Substitutions in a minibinder against ribosomal protein uS4

A tryptophan surrounded by charged helical residues marks this site on the target, small ribosomal subunit protein uS4 from Methanocorpusculum labreanum. The binder is a helical miniprotein of 91 residues. All structures and outcomes here are computed rather than measured, and real binding may differ.

Target sequence: MGYPGKNTKQYSSPKRRFEKSRIESERVLAITYGLRNKREIWRATEVLRKHRSGAREVLAMTSSIGEAPKTIARRDELVGTLQRYGLLGPDAAMDNILSLKVEDILERRLQTIVYRKGLARSPKQARQLITHGHIAINGQRVSVPSYMVSIAEEAGIMYYATSSLGDEANGERQRIMNQRA

Starting binder: SGKARRAVEKFLDDAEEAVKKGEKPNDVADELFEDFLAEARKLGITDLTPLFDVYMQVYDERESQFTEDEQDKIVDLLMDVLDSLDEEINQ

The predicted pose of the binder on its target:
Amino acid sequence: MGYPGKNTKQYSSPKRRFEKSRIESERVLAITYGLRNKREIWRATEVLRKHRSGAREVLAMTSSIGEAPKTIARRDELVGTLQRYGLLGPDAAMDNILSLKVEDILERRLQTIVYRKGLARSPKQARQLITHGHIAINGQRVSVPSYMVSIAEEAGIMYYATSSLGDEANGERQRIMNQRA
Amino acid sequence: SGKARRAVEKFLDDAEEAVKKGEKPNDVADELFEDFLAEARKLGITDLTPLFDVYMQVYDERESQFTEDEQDKIVDLLMDVLDSLDEEINQ
Repeated sequence: MGYPGKNTKQYSSPKRRFEKSRIESERVLAITYGLRNKREIWRATEVLRKHRSGAREVLAMTSSIGEAPKTIARRDELVGTLQRYGLLGPDAAMDNILSLKVEDILERRLQTIVYRKGLARSPKQARQLITHGHIAINGQRVSVPSYMVSIAEEAGIMYYATSSLGDEANGERQRIMNQRA
Repeated sequence: SGKARRAVEKFLDDAEEAVKKGEKPNDVADELFEDFLAEARKLGITDLTPLFDVYMQVYDERESQFTEDEQDKIVDLLMDVLDSLDEEINQ
């Protein structure tokens, strides 16, 4: 008789019985954020998983060896990264990382911020404007809708210098301004 | 690594087959995860953490071979399996 080994059937679990409601909520997220497909949700979920995994690691180190220099360095690196990208406030604790939602990740996409700043009529249009080269960050064109925007970059998001949308007299610019007013 | 990639490629072959046969992701996820862990063990994979990135890489390479509906179903299955993988690593 042997002990249960790694990779046994213990991973079979009834916790999957609510998968259909998660799938529906993810479909709603894709519509809400103007995402092209579920792969984009999957990428955001992986970003969240990595951050939550890092937080669990730091908490385990703290429980195991306390506030050793290595534990502090790992905590400060994780917290600093999340603060830079606007996912944590300046006074946030490690537990705040465990409370993050996939929506928080999606809010930091260039596509979302372009929409929130009123540069597009919808998240779908924001995606189109970005992919067609109408959006710049600090004067440099960025054509990737999933670009993760840091706090420092946020104020620099504007129409690219030669985009016709930079002209307030432009018809589509007028429609954007009217709808977002 | 090559071993991790082979295990993930086999999973995606099985996932594609299940989806094309009309099987629902919820109905096959546990079996496919069990099969994946068995394959990983057979290949001698001891660190499961790199597999999250390997799954994304292999899926991205194959994405154009799937219809949009197939893509959504395969991704649903992957997300369930990767949740189970996360639990395996953190247990």

The binder's helices 3 and 4 lie around the target's Trp42, while its helix 2 reaches the target's Glu19. Each mutant is compared with the parent sequence, meaning the best design so far.

1. Problem: The binder's Met79, in helix 4, rests against the target's Glu26, Trp42 and Thr45. Would you keep the M79N mutant or drop it? Solution: Drop it; predicted binding suffers greatly. No reliable bound arrangement emerges. Asparagine is probably too short and polar to replace methionine against the tryptophan ring.

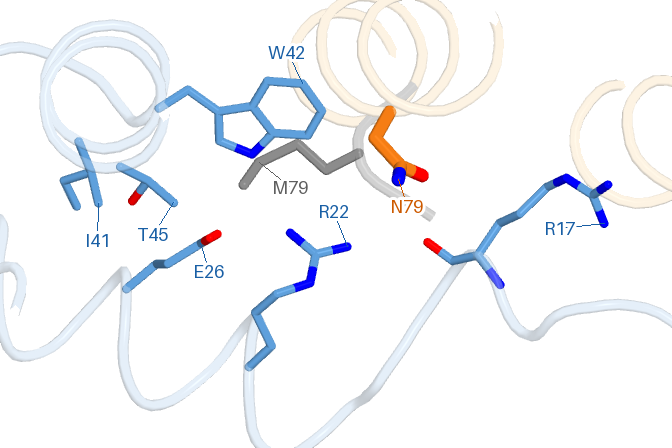
M79N is shown with the old side chain gray, the new one orange and target residues blue, including Glu26, Trp42 and Thr45. Dashes in these pictures mark polar contacts in a single prediction; the text follows the consensus of the predictions, so the two can differ.

2. Problem: The binder's Glu87, in helix 4, has no consistent target contact. Would E87W be preferred over the parent sequence? Solution: No, the parent is predicted to bind far better. The mutant cannot be placed with confidence, and the contacts do not explain so large a loss.

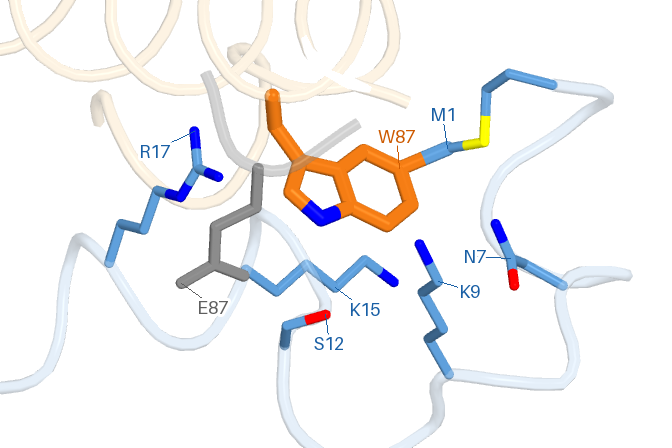
E87W is shown with target residues including Lys9, Lys15 and Arg17.

3. Problem: In binder helix 4, Leu82 lies against the target's Trp42, and Asp83 grazes the target's Arg22. Should the L82N, D83E mutant bind worse than the parent sequence? Solution: Yes, it is expected to bind worse. Asn82 hydrogen-bonds to the target's Glu46, Glu83 forms a salt bridge with the target's Arg16, and the binder shifts. Losing nonpolar contact with Trp42 is a plausible cause, though neither substitution is tested alone.

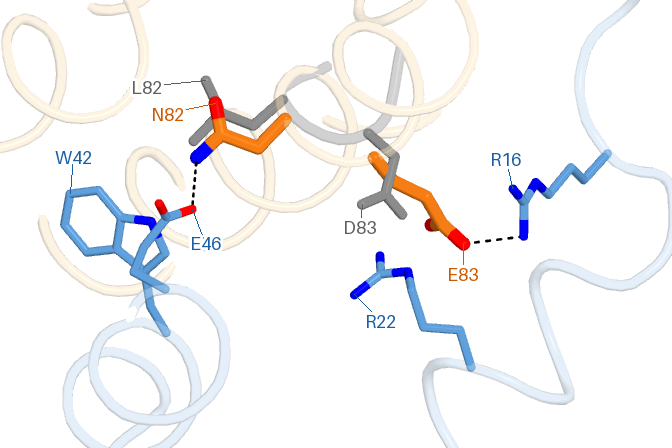
L82N and D83E are shown with the target's Arg16, Arg22, Trp42 and Glu46.

4. Problem: The binder's Phe52, in helix 3, leans on the target's Glu46 and Arg49. Its Asp76, in helix 4, touches the target's Ile23 and pairs with Lys38, close to the like-charged Glu26. Were the binder to carry F52H and D76S, how would it fare? Solution: Likely worse than the parent sequence. In a shifted complex, His52 hydrogen-bonds to Glu46 and Arg49, while Ser76 only brushes the target's Arg22 and Lys38. The new hydrogen bonds may not repay the lost packing and salt bridge.

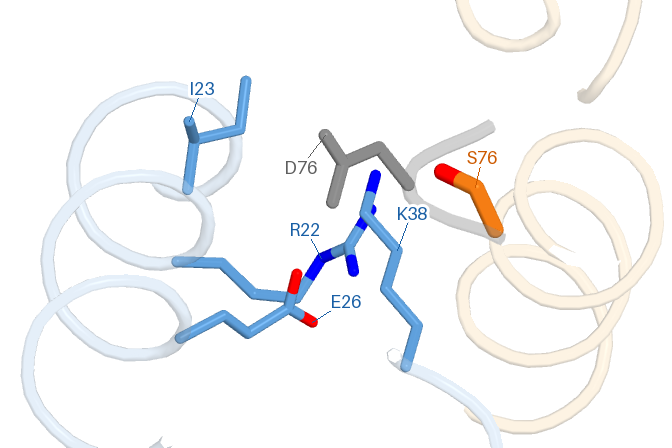
D76S is shown with the target's Arg22, Ile23, Glu26 and Lys38.

5. Problem: The binder's Asn26, in helix 2, touches the target's Glu19, and binder Leu82 meets target Trp42. If built, would the N26D, L82N mutant beat the parent sequence? Solution: Probably not; it is predicted to fall far short. Its placement is too uncertain to read contacts from, but a second loss involving L82N suggests that Trp42 prefers a nonpolar neighbour there.

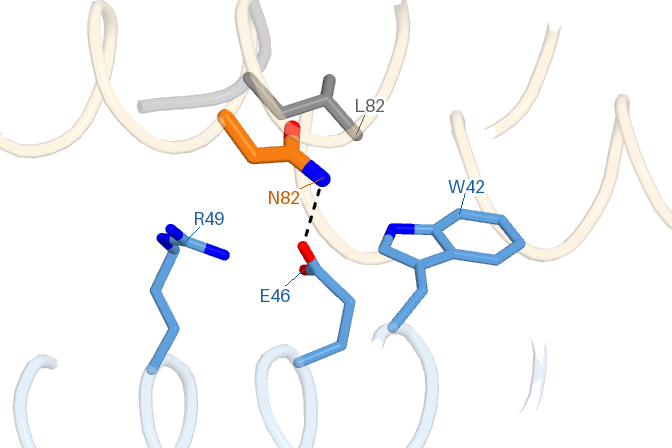
L82N is shown with the target's Trp42, Glu46 and Arg49.

6. Problem: In binder helix 3, Met56 lies across the target's Trp42, Arg43 and Glu46, while Glu63 scarcely reaches the target's Arg39. Would you keep the M56L, E63G mutant or drop it? Solution: Drop it; computed binding falls sharply, and no dependable complex emerges. Branched leucine may fit less well than flexible methionine, or glycine may loosen the helix; the two effects cannot be separated.

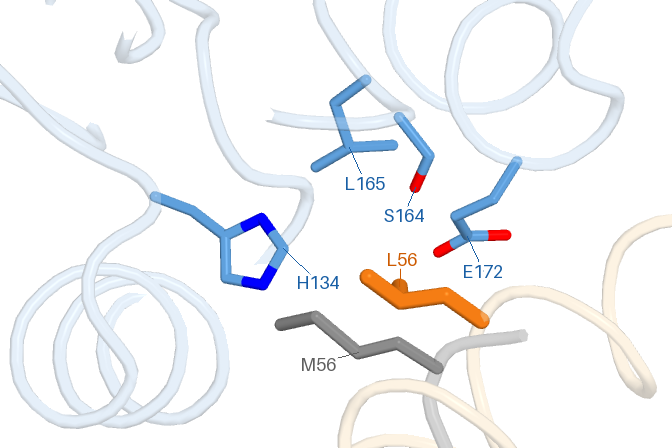
M56L is shown with the old binder laid onto the new pose, alongside the target's His134, Ser164, Leu165 and Glu172.

7. Problem: In binder helix 4, Asp76 and Asp80 form salt bridges with the target's Lys38 and Arg22, respectively. Would the D76S, D80L mutant be preferred over the parent sequence? Solution: Yes, it is predicted to bind better and becomes the parent. Ser76 hydrogen-bonds to Lys38, and Leu80 lies against Arg22. As the binder shifts, its Asp72 pairs with Lys38 and its Met79 reaches target Ile41, though its Asp60 loses target Arg43. Serine may relieve repulsion from target Glu26, and leucine may suit arginine's nonpolar stem. The credit belongs to the pair, especially as D76S also appears in a losing mutant.

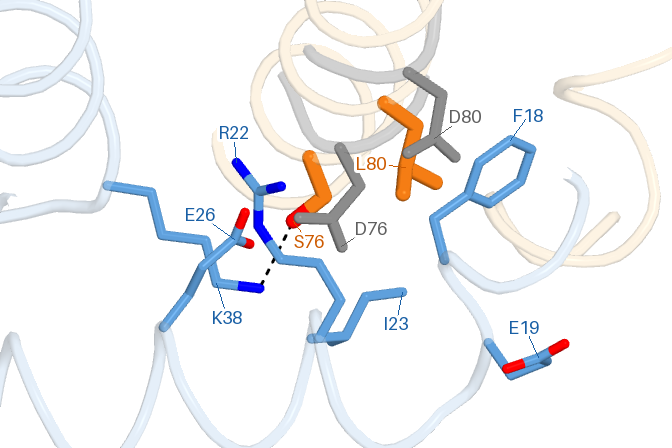
D76S and D80L are shown with target residues including Arg22, Glu26 and Lys38.

8. Problem: The binder's Asn26 now touches the target's Glu19 and Lys20, and binder Leu82 still meets target Trp42. Should N26D with L82N bind worse than this new parent sequence? Solution: Yes, worse binding is expected. Asp26 makes only glancing contacts, Asn82 hydrogen-bonds to target Glu46, and the repositioned binder loses salt bridges to target Lys38 and Arg39. Removing leucine from Trp42 is again the likely cost.

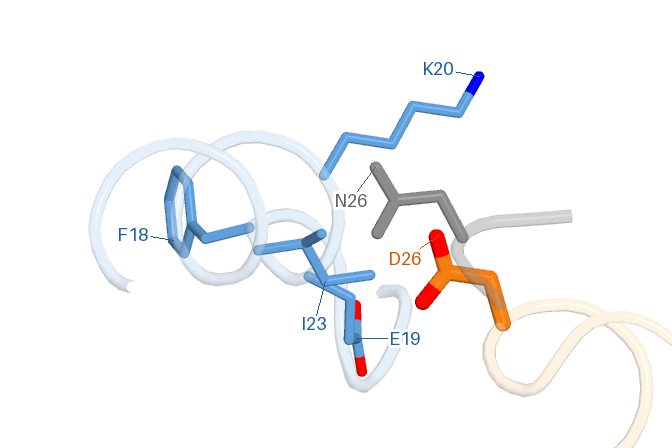
N26D is shown with the target's Phe18, Glu19, Lys20 and Ile23.

9. Problem: The binder's Asp30, in helix 2, touches target Arg16, and its Phe52 rests on target Glu46 and Arg49. Were the binder to carry D30E and F52R, how would it fare? Solution: Far worse than the parent sequence, by prediction. Glu30 meets target Tyr11, and Arg52 pairs with Glu46 but sits beside the positive Arg49. The binder moves, losing salt bridges to target Lys38 and Arg39. Repulsion between the arginines may contribute.

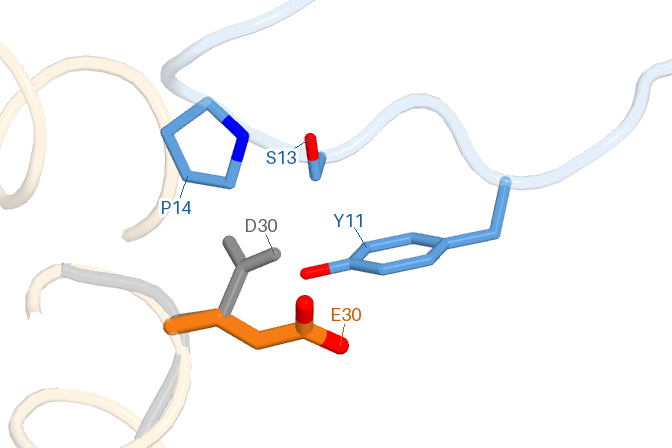
D30E is shown with the old binder laid onto the new pose, alongside the target's Tyr11, Ser13 and Pro14.

10. Problem: The binder's Asn26 contacts target Glu19 and Lys20, and its Asp72, in helix 4, pairs with target Lys38. If built, would the N26D, D72N mutant beat the parent sequence? Solution: Probably not; they are predicted to be about even, so the parent stays. Asp26 touches Lys20, and Asn72 hydrogen-bonds to the backbone of Lys38. A shift brings binder Asp30 into a salt bridge with target Arg16, perhaps offsetting the one lost.

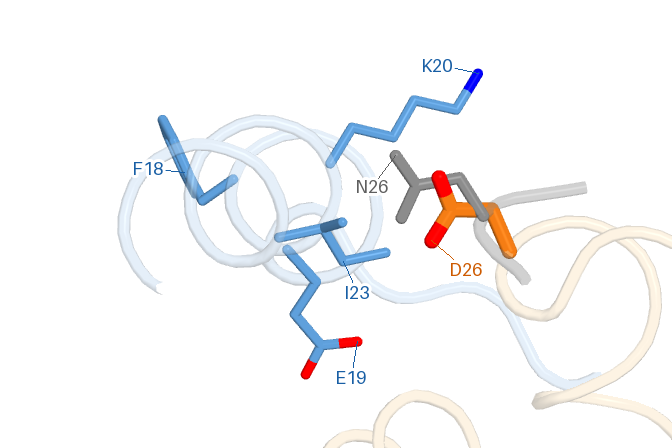
N26D is shown with the target's Phe18, Glu19, Lys20 and Ile23.

11. Problem: The binder's Asn26 contacts target Glu19 and Lys20, and its Leu78, in helix 4, sits against target Trp42. Would you keep the N26D, L78I mutant or drop it? Solution: Keep it; predicted binding improves, and both substitutions join the parent sequence. The binder resettles, with Asp26 against Lys20 and Ile78 against Trp42. An acid may suit the nearby lysine, and isoleucine may fit the ring better, but the contacts change too little to explain the gain.

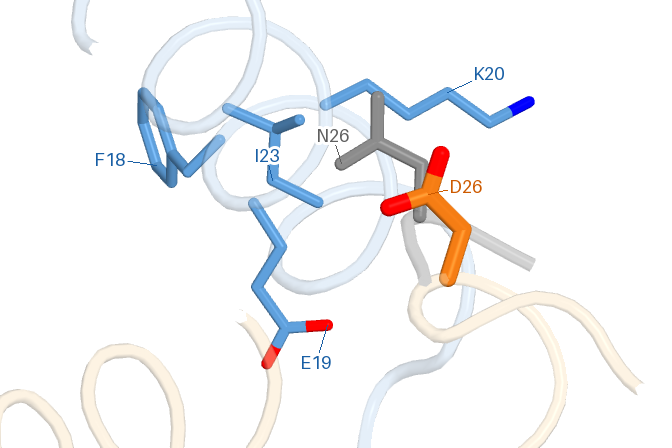
N26D is shown with the target's Phe18, Glu19, Lys20 and Ile23.

12. Problem: The binder's Asp26 touches the target's Lys20. Would D26E be preferred over the parent sequence? Solution: Yes, it is modelled to bind better and is carried forward. The binder's Glu26 keeps Lys20 and also reaches target Ile23. Since the charge is unchanged, the extra reach probably accounts for the improvement.

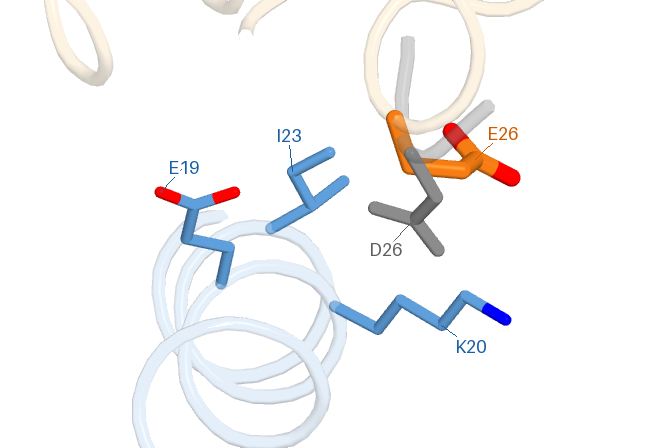
D26E is shown with the target's Glu19, Lys20 and Ile23.

13. Problem: The binder's Ile78 sits against the target's Trp42. Should I78F bind worse than the parent sequence? Solution: Yes, it is expected to bind worse. Phe78 still touches Trp42, and binder helix 2 gains contacts with target Tyr11, Ser12 and Arg16. The contacts do not explain the loss, though a phenyl ring may be too bulky where leucine and isoleucine fit.

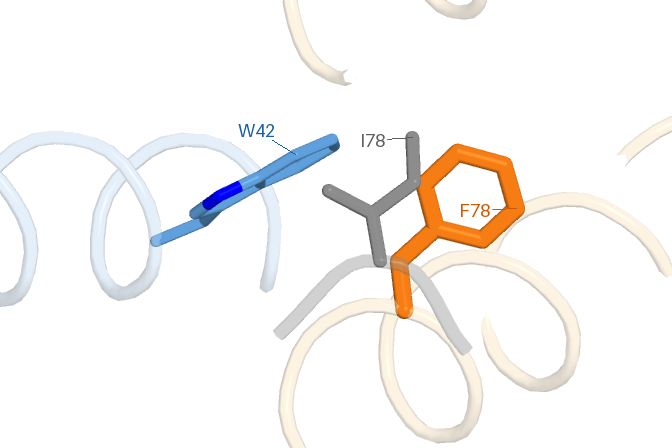
I78F is shown with the target's Trp42.

14. Problem: The binder's Asp30 pairs with target Arg16 near the like-charged Glu19, and its Met79 lies against target Glu26, Ile41 and Trp42. Were the binder to carry D30W and M79H, how would it fare? Solution: It is predicted to do far worse than the parent sequence. The binder shifts, and Trp30 meets target Ser13. His79 hydrogen-bonds to target Arg22, Glu26 and Thr45 but leaves Ile41 and Trp42. As with M79N, a polar side chain seems a poor replacement for methionine, although D30W may share the blame.

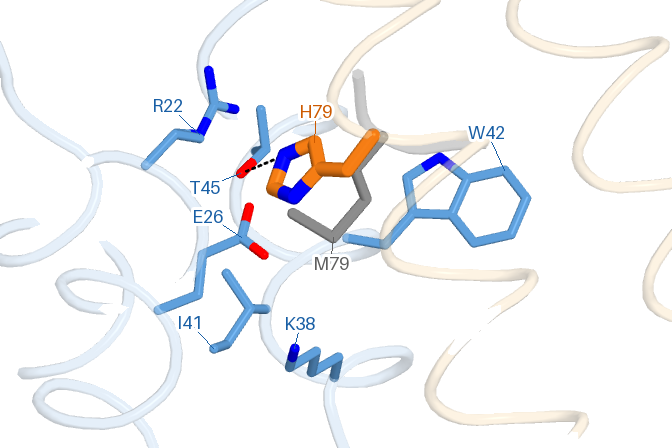
M79H is shown with target residues including Arg22, Glu26, Trp42 and Thr45.

The best design of the series is mutant 12. It differs from the start by N26E, D76S, L78I and D80L, is predicted to bind far better, and has a confidently modelled interface.

Final binder: SGKARRAVEKFLDDAEEAVKKGEKPEDVADELFEDFLAEARKLGITDLTPLFDVYMQVYDERESQFTEDEQDKIVSLIMLVLDSLDEEINQ

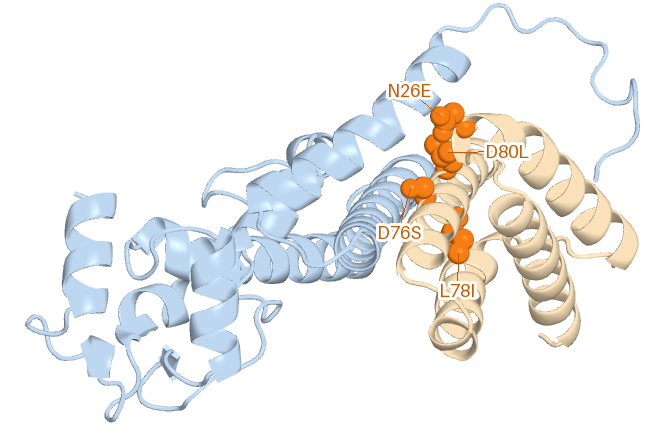
The final complex is shown with the target pale blue, the binder pale orange and side chains that differ from the start as orange spheres.

What does this target want from a binder? The predictions favor a nonpolar collar around its Trp42, supplied by the binder's Met56, Tyr59, Val75, Ile78, Met79 and Leu82. Single substitutions support methionine over asparagine at binder position 79 and isoleucine over phenylalanine at 78. Paired substitutions suggest keeping Leu82 and Met56, along with Phe52 against the target's Glu46 and Arg49.

Around that core, the favored design sets acids against the target's bases: binder Asp30, Asp53, Asp60 and Asp72 meet target Arg16, Lys50, Arg39 and Lys38, respectively, and binder Asp83 and Glu87 meet target Arg22. Glutamate is preferred to aspartate at binder position 26, where it reaches target Lys20 and Ile23. Acids are not favored everywhere, however, since binder Ser76 and Leu80 together outperform two aspartates.

The predictions disfavor polar replacements in the collar and aromatic bulk at binder position 78. They also warn against tryptophan at binder position 87, even though that position starts with no consistent target contact.